The target is rat protein S100-A8.

Target sequence: MATELEKALSNVIEVYHNYSGIKGNHHALYRDDFRKMVTTECPQFVQNKNTESLFKELDVNSDNAINFEEFLVLVIRVGVAAHKDSHKE

Starting minibinder: NSSDRNSAIYQAFLSLPRFARASKELADRVIAESTDREIRRAARRARRSANEFFSILASDGDETDDDTQAMLRMPRRGVRLLRLVRAAENQ

Predicted starting complex, target first:
Amino acid sequence: MATELEKALSNVIEVYHNYSGIKGNHHALYRDDFRKMVTTECPQFVQNKNTESLFKELDVNSDNAINFEEFLVLVIRVGVAAHKDSHKE
Amino acid sequence: NSSDRNSAIYQAFLSLPRFARASKELADRVIAESTDREIRRAARRARRSANEFFSILASDGDETDDDTQAMLRMPRRGVRLLRLVRAAENQ
């Protein structure tokens, strides 16, 4: 059975794949793809941030692309900020 | 922030609480049913990280870098537990 665990992660993987390109056998989210993605998808999260600085912070292995685990960091940060904002005001 | 809640990234984020819940359910089943020490240890670790994920999400404070790393442990440990359970089922 495809478990509920795998189904839940598929949604996250699909978003990453929709914006990333292909490098060898792996997806890679390059700087321009990243900028387009964050300005399209999370404009309020990035309105007070330098997108280049954010890219460099997420690109932990410094290979000039965001891999899936680095993308998960972004998902968590954006999601938590938006989620907690809905519970405060 | 409400426009960010309509984004594909926020919708992907919402899959993580579902993942955490499924990880806890799998972990509880393993702890109740398995005698394998390695799988049981992985189940306890996955359950702990899922509980921590929900605790951080429910808190009122701003997310810290340590909070982000703690939350990232949840999908890592859930995937490891799933892989161990599937390997045992295939033996």
């Amino acid at each position: 059975m495809a478990t509920e665990l795998e189904k839940a992660l598929s949604n996250v993987i699909e978003v990453y794949h929709n914006y990333s390109g292909i490098k060898g056998n792996h997806h890679a989210l390059y700087r321009d793809d990243f900028r387009k993605m964050v300005t399209t998808e999370c404009p309020q999260f990035v309105q007070n941030k330098n997108t280049e600085s954010l890219f460099k912070e997420l690109d932990v292995n410094s290979d000039n692309a965001i891999n899936f685990e680095e993308f998960l960091v972004l998902v968590i940060r954006v999601g938590v900020a938006a989620h907690k904002d809905s519970h405060k005001e | 922030n409400s426009s960010d809640r309509n984004s594909a990234i926020y919708q992907a984020f919402l899959s993580l609480p579902r993942f955490a819940r499924a990880s806890k359910e799998l972990a509880d089943r393993v702890i109740a049913e398995s005698t394998d020490r390695e799988i049981r240890r992985a189940a306890r670790r996955a359950r702990r990280s899922a509980n921590e994920f929900f605790s951080i999400l429910a808190s009122d404070g701003d997310e810290t870098d340590d909070d982000t790393q703690a939350m990232l442990r949840m999908p890592r440990r859930g995937v490891r537990l799933l892989r161990l359970v599937r390997a045992a089922e295939n033996q």

All structures and binding effects here are computed, not measured.

In the binder's second helix, Tyr10 rests against target Gly79, Ala82 and His83. What does the mutation Tyr10→Arg do?

Result: Predicted affinity falls sharply, and no reliable pose emerges. A flexible, charged chain probably replaces a flat ring poorly on this shallow surface.

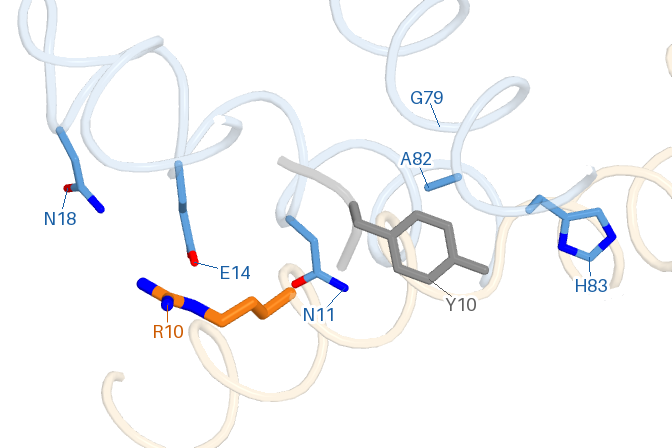
Tyr10→Arg laid onto the earlier pose near target Gly79, Ala82 and His83, with the old side chain gray, the new one orange and target residues blue. Throughout, dashed lines are the polar contacts of just the one model drawn; some don't hold up in repeat predictions, and the text doesn't count them.

What if that position keeps its ring, in Tyr10→Phe/Ser23→Ala? Ser23, in the same helix, grazes target Leu5.

Result: This variant is predicted to bind far worse and cannot be placed with confidence. The tyrosine hydroxyl may matter, but the pair does not isolate it.

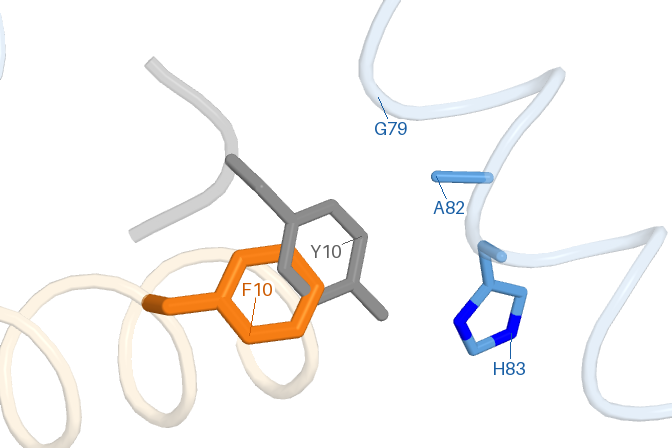
Tyr10→Phe laid onto the earlier pose beside target Gly79, Ala82 and His83.

Also in helix 2, Ala12 touches target Val12 and Val15, while Phe13 meets target Val75, Gly79 and Val80. How does Ala12→Phe/Phe13→Tyr fare?

Result: The modelled interface deteriorates severely, leaving no trustworthy pose. Crowding at position 12 or a buried hydroxyl at 13 could be responsible.

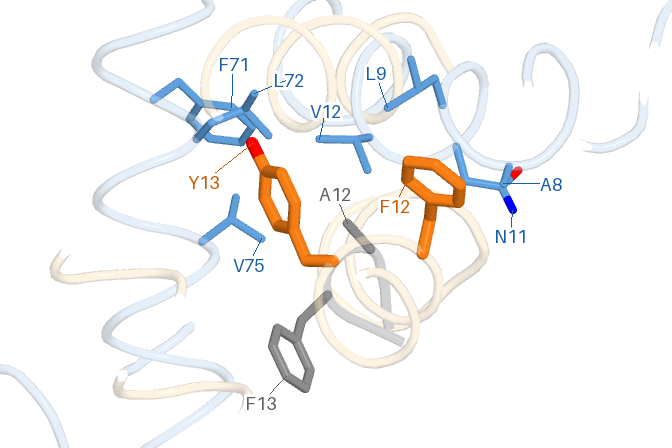
Ala12→Phe/Phe13→Tyr laid onto the earlier pose near target Val12, Phe71 and Val75.

And Ala12→Leu alone, facing the same target valines?

Result: Predicted affinity falls. Leucine additionally reaches target Asn11, Phe71 and Val75, but binder Ala8 loses target Val15, and binder Ser15 its hydrogen bond to Asn11. The bulk seems to displace its neighbours.

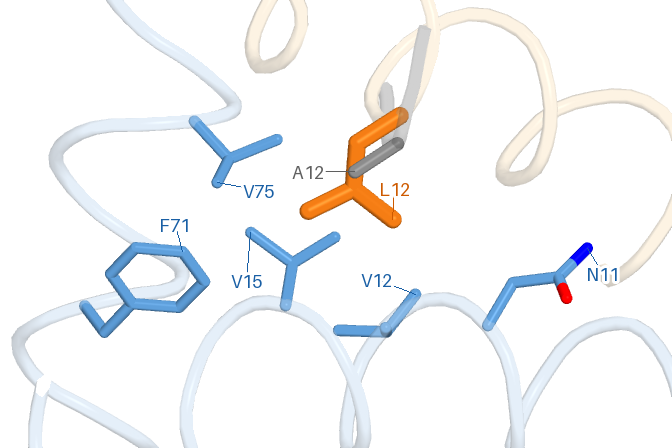
Ala12→Leu among target Asn11, Val12, Val15, Phe71 and Val75.

In a binder loop, Asp62 has no regular partner and Glu63 lies against target Arg77 and Val80. What follows from Asp62→Glu/Glu63→Leu?

Result: Predicted affinity is essentially unchanged, so the starting design remains the running best. Leu63 adds target Ile76, apparently to little effect.

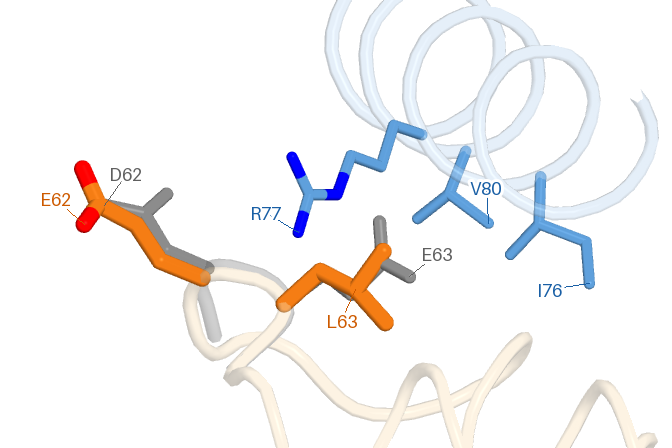
Asp62→Glu/Glu63→Leu beside target Ile76, Arg77 and Val80.

Pro75, in the binder's fourth helix, makes no lasting target contact. What about Pro75→Val?

Result: Predicted affinity rises, and this becomes the running best. The valine only brushes target Leu72, while binder Ile9 gains target Phe71 and some other contacts lapse. Removing proline may let the helix settle more favourably.

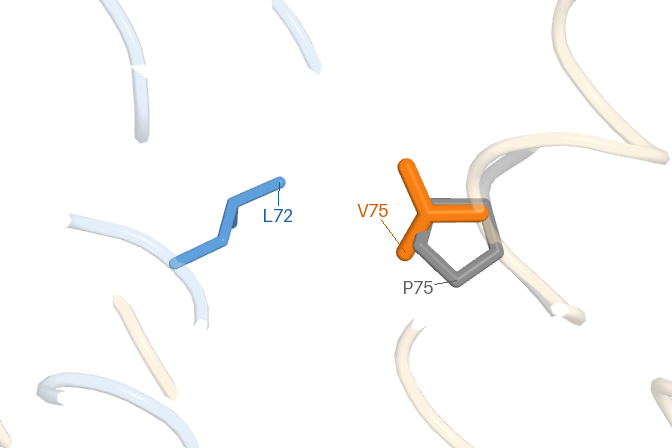
Pro75→Val next to target Leu72.

Binder Ser23 skims target Leu5, and Thr68 in helix 4 skims target Val73, Ile76 and Arg77. Does Ser23→Ala/Thr68→Ile matter?

Result: Predicted affinity holds level, and neither mutation is kept. Ile68 settles against target Ile76 and Arg77 as binder Glu63 loses Arg77, perhaps an even trade. Ala23 looks tolerated, casting suspicion on Phe10 in the earlier pair.

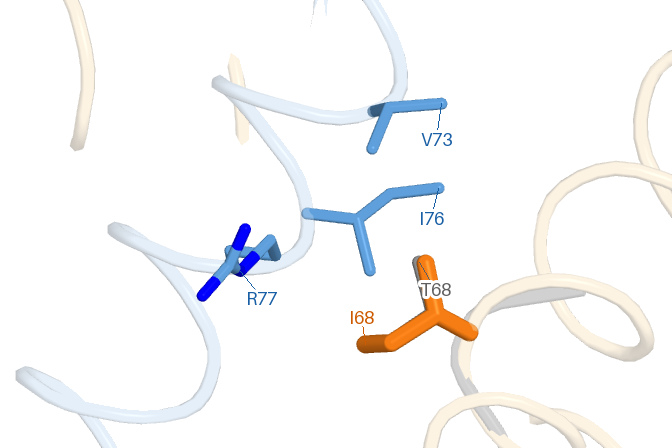
Thr68→Ile with target Val73, Ile76 and Arg77.

Binder loop residue Ser7 hydrogen-bonds to the backbone of target Glu41; Ser15, in helix 2, touches target Ala8 and bonds to target Asn11. Where does Ser7→Gly/Ser15→Asp lead?

Result: The modelled interface improves, and both mutations are kept. Gly7 hardly reaches Glu41, while Asp15 retains the bond to Asn11 and now packs against it. Either a snugger polar contact or an easier turn at glycine could explain the gain.

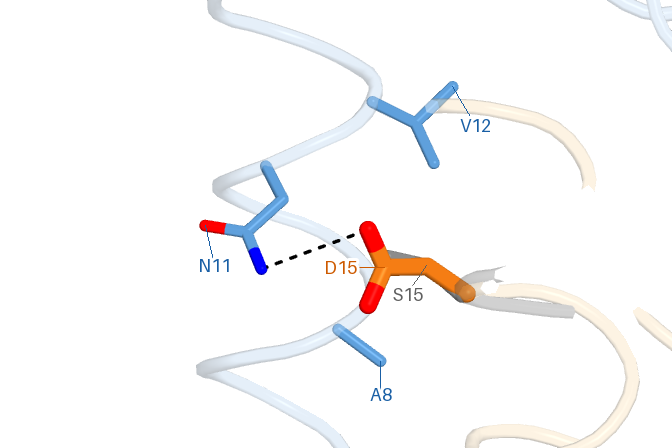
Ser15→Asp with target Ala8, Asn11 and Val12.

Ile9, in binder helix 2, nestles among target Met37, Phe71, Val75 and Val78, and the binder's own Val75 brushes target Leu72. What happens with Ile9→Ser/Val75→Leu?

Result: Predicted affinity falls steeply. The pose shifts, Ser9 merely grazes target Gln44, Leu75 meets target Ile76, and binder Asp4 loses target Cys42 and Gln44. Emptying a hydrophobic pocket is the likelier cause, though it is not isolated.

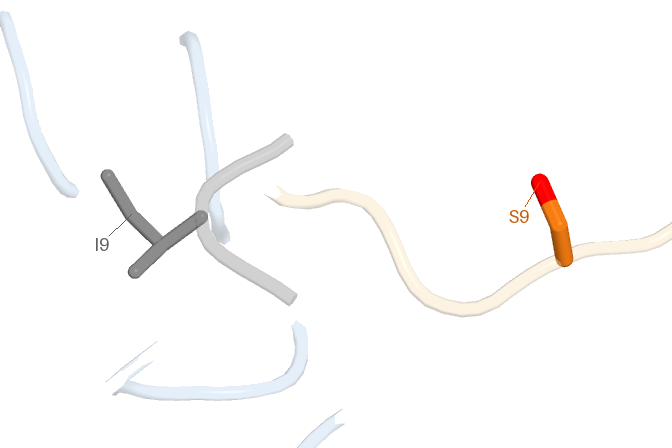
Ile9→Ser, with the old binder laid onto the new pose.

Arg29, late in binder helix 2, has no consistent target partner. What does reversing its charge with Arg29→Glu do?

Result: The variant is predicted to bind about as well and is set aside. Glu29 just reaches target Met1, suggesting a peripheral position.

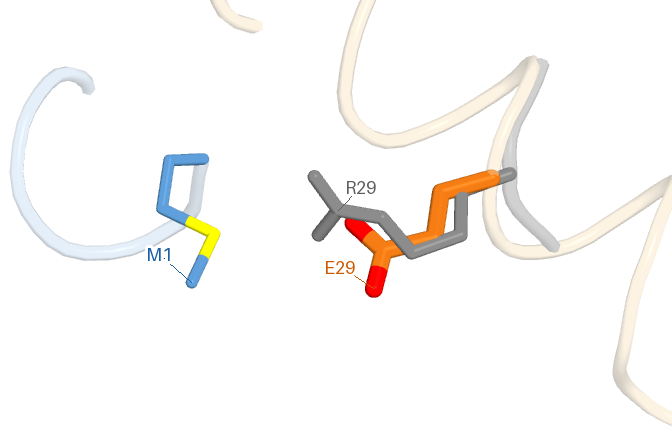
Arg29→Glu near target Met1.

In that helix, Pro17 lacks a stable target contact and Ala22 touches target Glu4 and Leu5. How about Pro17→Val/Ala22→Leu?

Result: The pair is predicted to bind better and joins the running best. Neither position gains a partner, but binder Ala12 trades target Val15 for Val75, and binder Phe13 adds target Ile76. A more regular helix or fuller packing by leucine may be the reason.

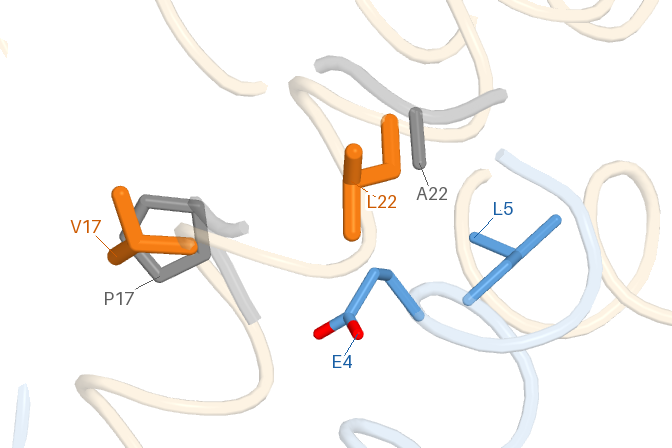
Pro17→Val/Ala22→Leu with target Glu4 and Leu5.

Binder Arg86, in helix 4, forms a salt bridge with target Glu6. What comes of Arg86→Tyr?

Result: Predicted affinity scarcely moves, and arginine stays. Tyrosine hydrogen-bonds to Glu6 and leans on target Ala2, plausibly compensating for the lost charge pair.

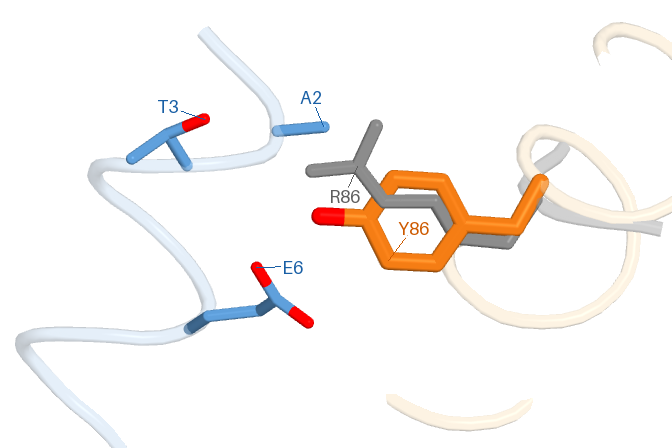
Arg86→Tyr beside target Ala2, Thr3 and Glu6.

Binder Glu63 still lies against target Arg77 and Val80. What if Glu63→Asp shortens it?

Result: The modelled interface is about as good, and the running best stands. Asp63 keeps Val80 and exchanges Arg77 for a salt bridge with target Lys84, seemingly of similar worth.

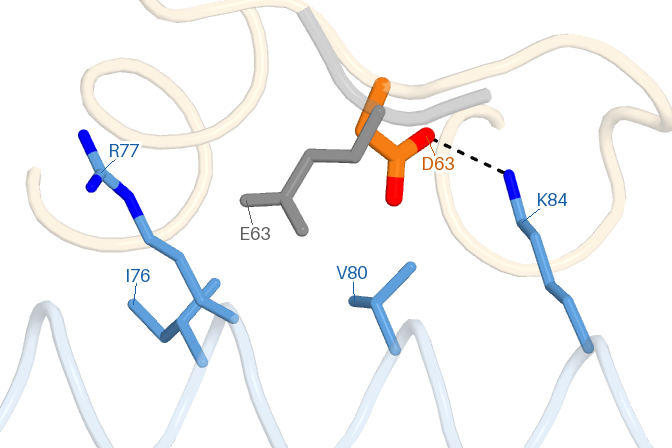
Glu63→Asp with target Ile76, Arg77, Val80 and Lys84.

Binder Arg5, in helix 1, hydrogen-bonds to target Ser86, and Ala8, in helix 2, bonds through its backbone to target Glu41. How does Arg5→Ser/Ala8→Tyr turn out?

Result: The modelled interface deteriorates greatly. Ser5 loses touch with the target, and although Tyr8 adds target Val15 and Tyr19, binder Asp4 loses target Cys42 and its bond to Gln44. Either mutation might unseat helix 1.

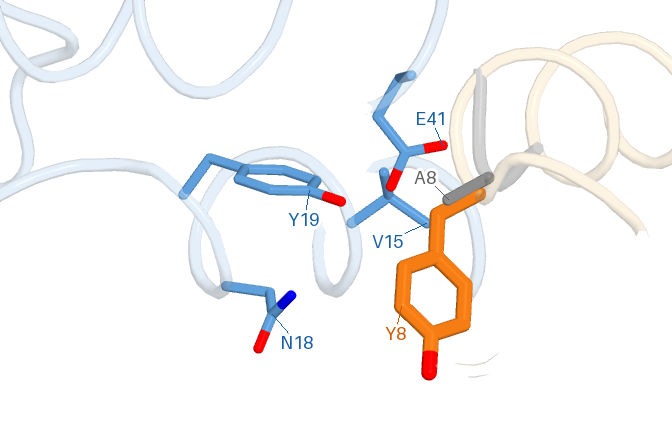
Ala8→Tyr among target Val15, Asn18, Tyr19 and Glu41.

With binder Leu22 on target Glu4 and Leu5, and binder Glu63 on target Arg77 and Val80, what does Leu22→Asn/Glu63→Phe bring?

Result: Predicted affinity stays about the same, and neither is adopted. Asn22 retains Leu5, Phe63 adds target Ile76, and the loop loses hydrogen bonds to target Lys84. Both positions may be tolerant, or the effects may cancel.

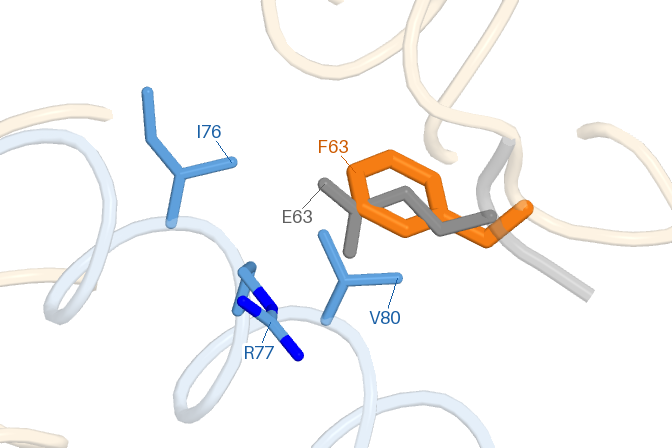
Glu63→Phe against target Ile76, Arg77 and Val80.

Gly7, between the binder's first two helices, lightly touches target Glu41. What about Gly7→Asp?

Result: The variant is predicted to bind much worse. Asp7 still only grazes Glu41, but binder Asp4 loses target Cys42 and its bond to Gln44. Repulsion from Glu41 or a strained turn could be moving helix 1.

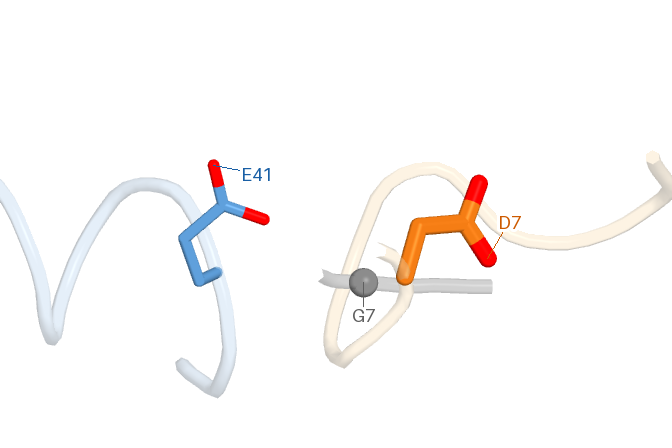
Gly7→Asp near target Glu41.

Asp4 itself, in helix 1, touches target Cys42 and Gln44 and hydrogen-bonds to the backbone of target Gln44 and Phe45. What does Asp4→Ala do?

Result: Predicted affinity falls. Alanine's side chain cannot make those bonds and only skims target Gln44 and Ala82, suggesting that aspartate helps anchor this end.

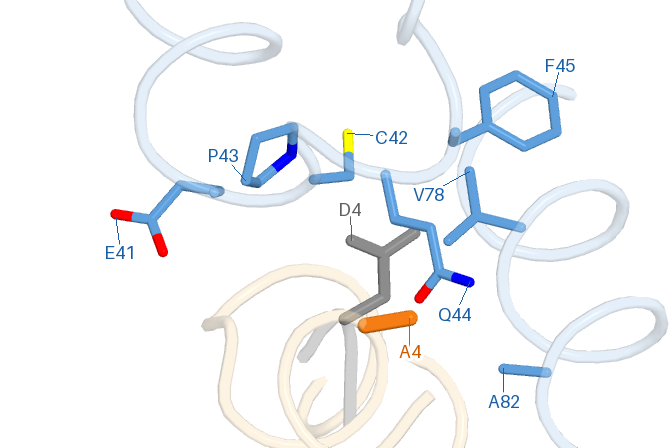
Asp4→Ala with target Cys42, Gln44, Phe45 and Ala82.

The overall best carries Ser7→Gly/Ser15→Asp/Pro17→Val/Ala22→Leu/Pro75→Val. It is predicted to bind far better than the start, with a confidently modelled interface.

Final sequence: NSSDRNGAIYQAFLDLVRFARLSKELADRVIAESTDREIRRAARRARRSANEFFSILASDGDETDDDTQAMLRMVRRGVRLLRLVRAAENQ

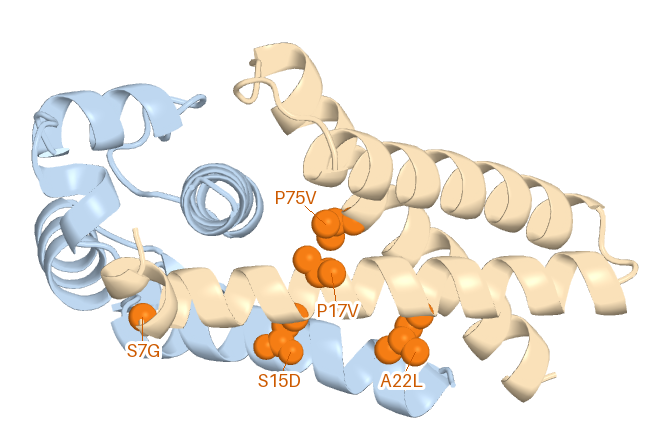
The final complex, with the target pale blue, the binder pale orange and side chains that differ from the start as orange spheres.

What, then, does S100-A8 want from a binder? The predictions favor a hydrophobic face on binder helix 2: Ile9 in the pocket around target Met37 and Phe71, Tyr10 and Phe13 around target Gly79, and a small residue at position 12. Binder Leu16 and Phe19 extend this face, though neither is varied. Polar anchors flank it, with binder Asp4 on the backbone of target Gln44 and Phe45, and binder Asp15 on target Asn11.

The favored designs also have glycine at binder position 7 and valine in place of the helical prolines, although only Pro75→Val is tested alone. Binder positions 29, 63 and 86 appear permissive. The predictions argue against arginine at 10, aspartate at 7, alanine at 4 and bulk at 12, and, less certainly, against a polar residue at 9 or losing the Tyr10 hydroxyl. Extra contacts seem to offer little when they dislodge the existing anchors.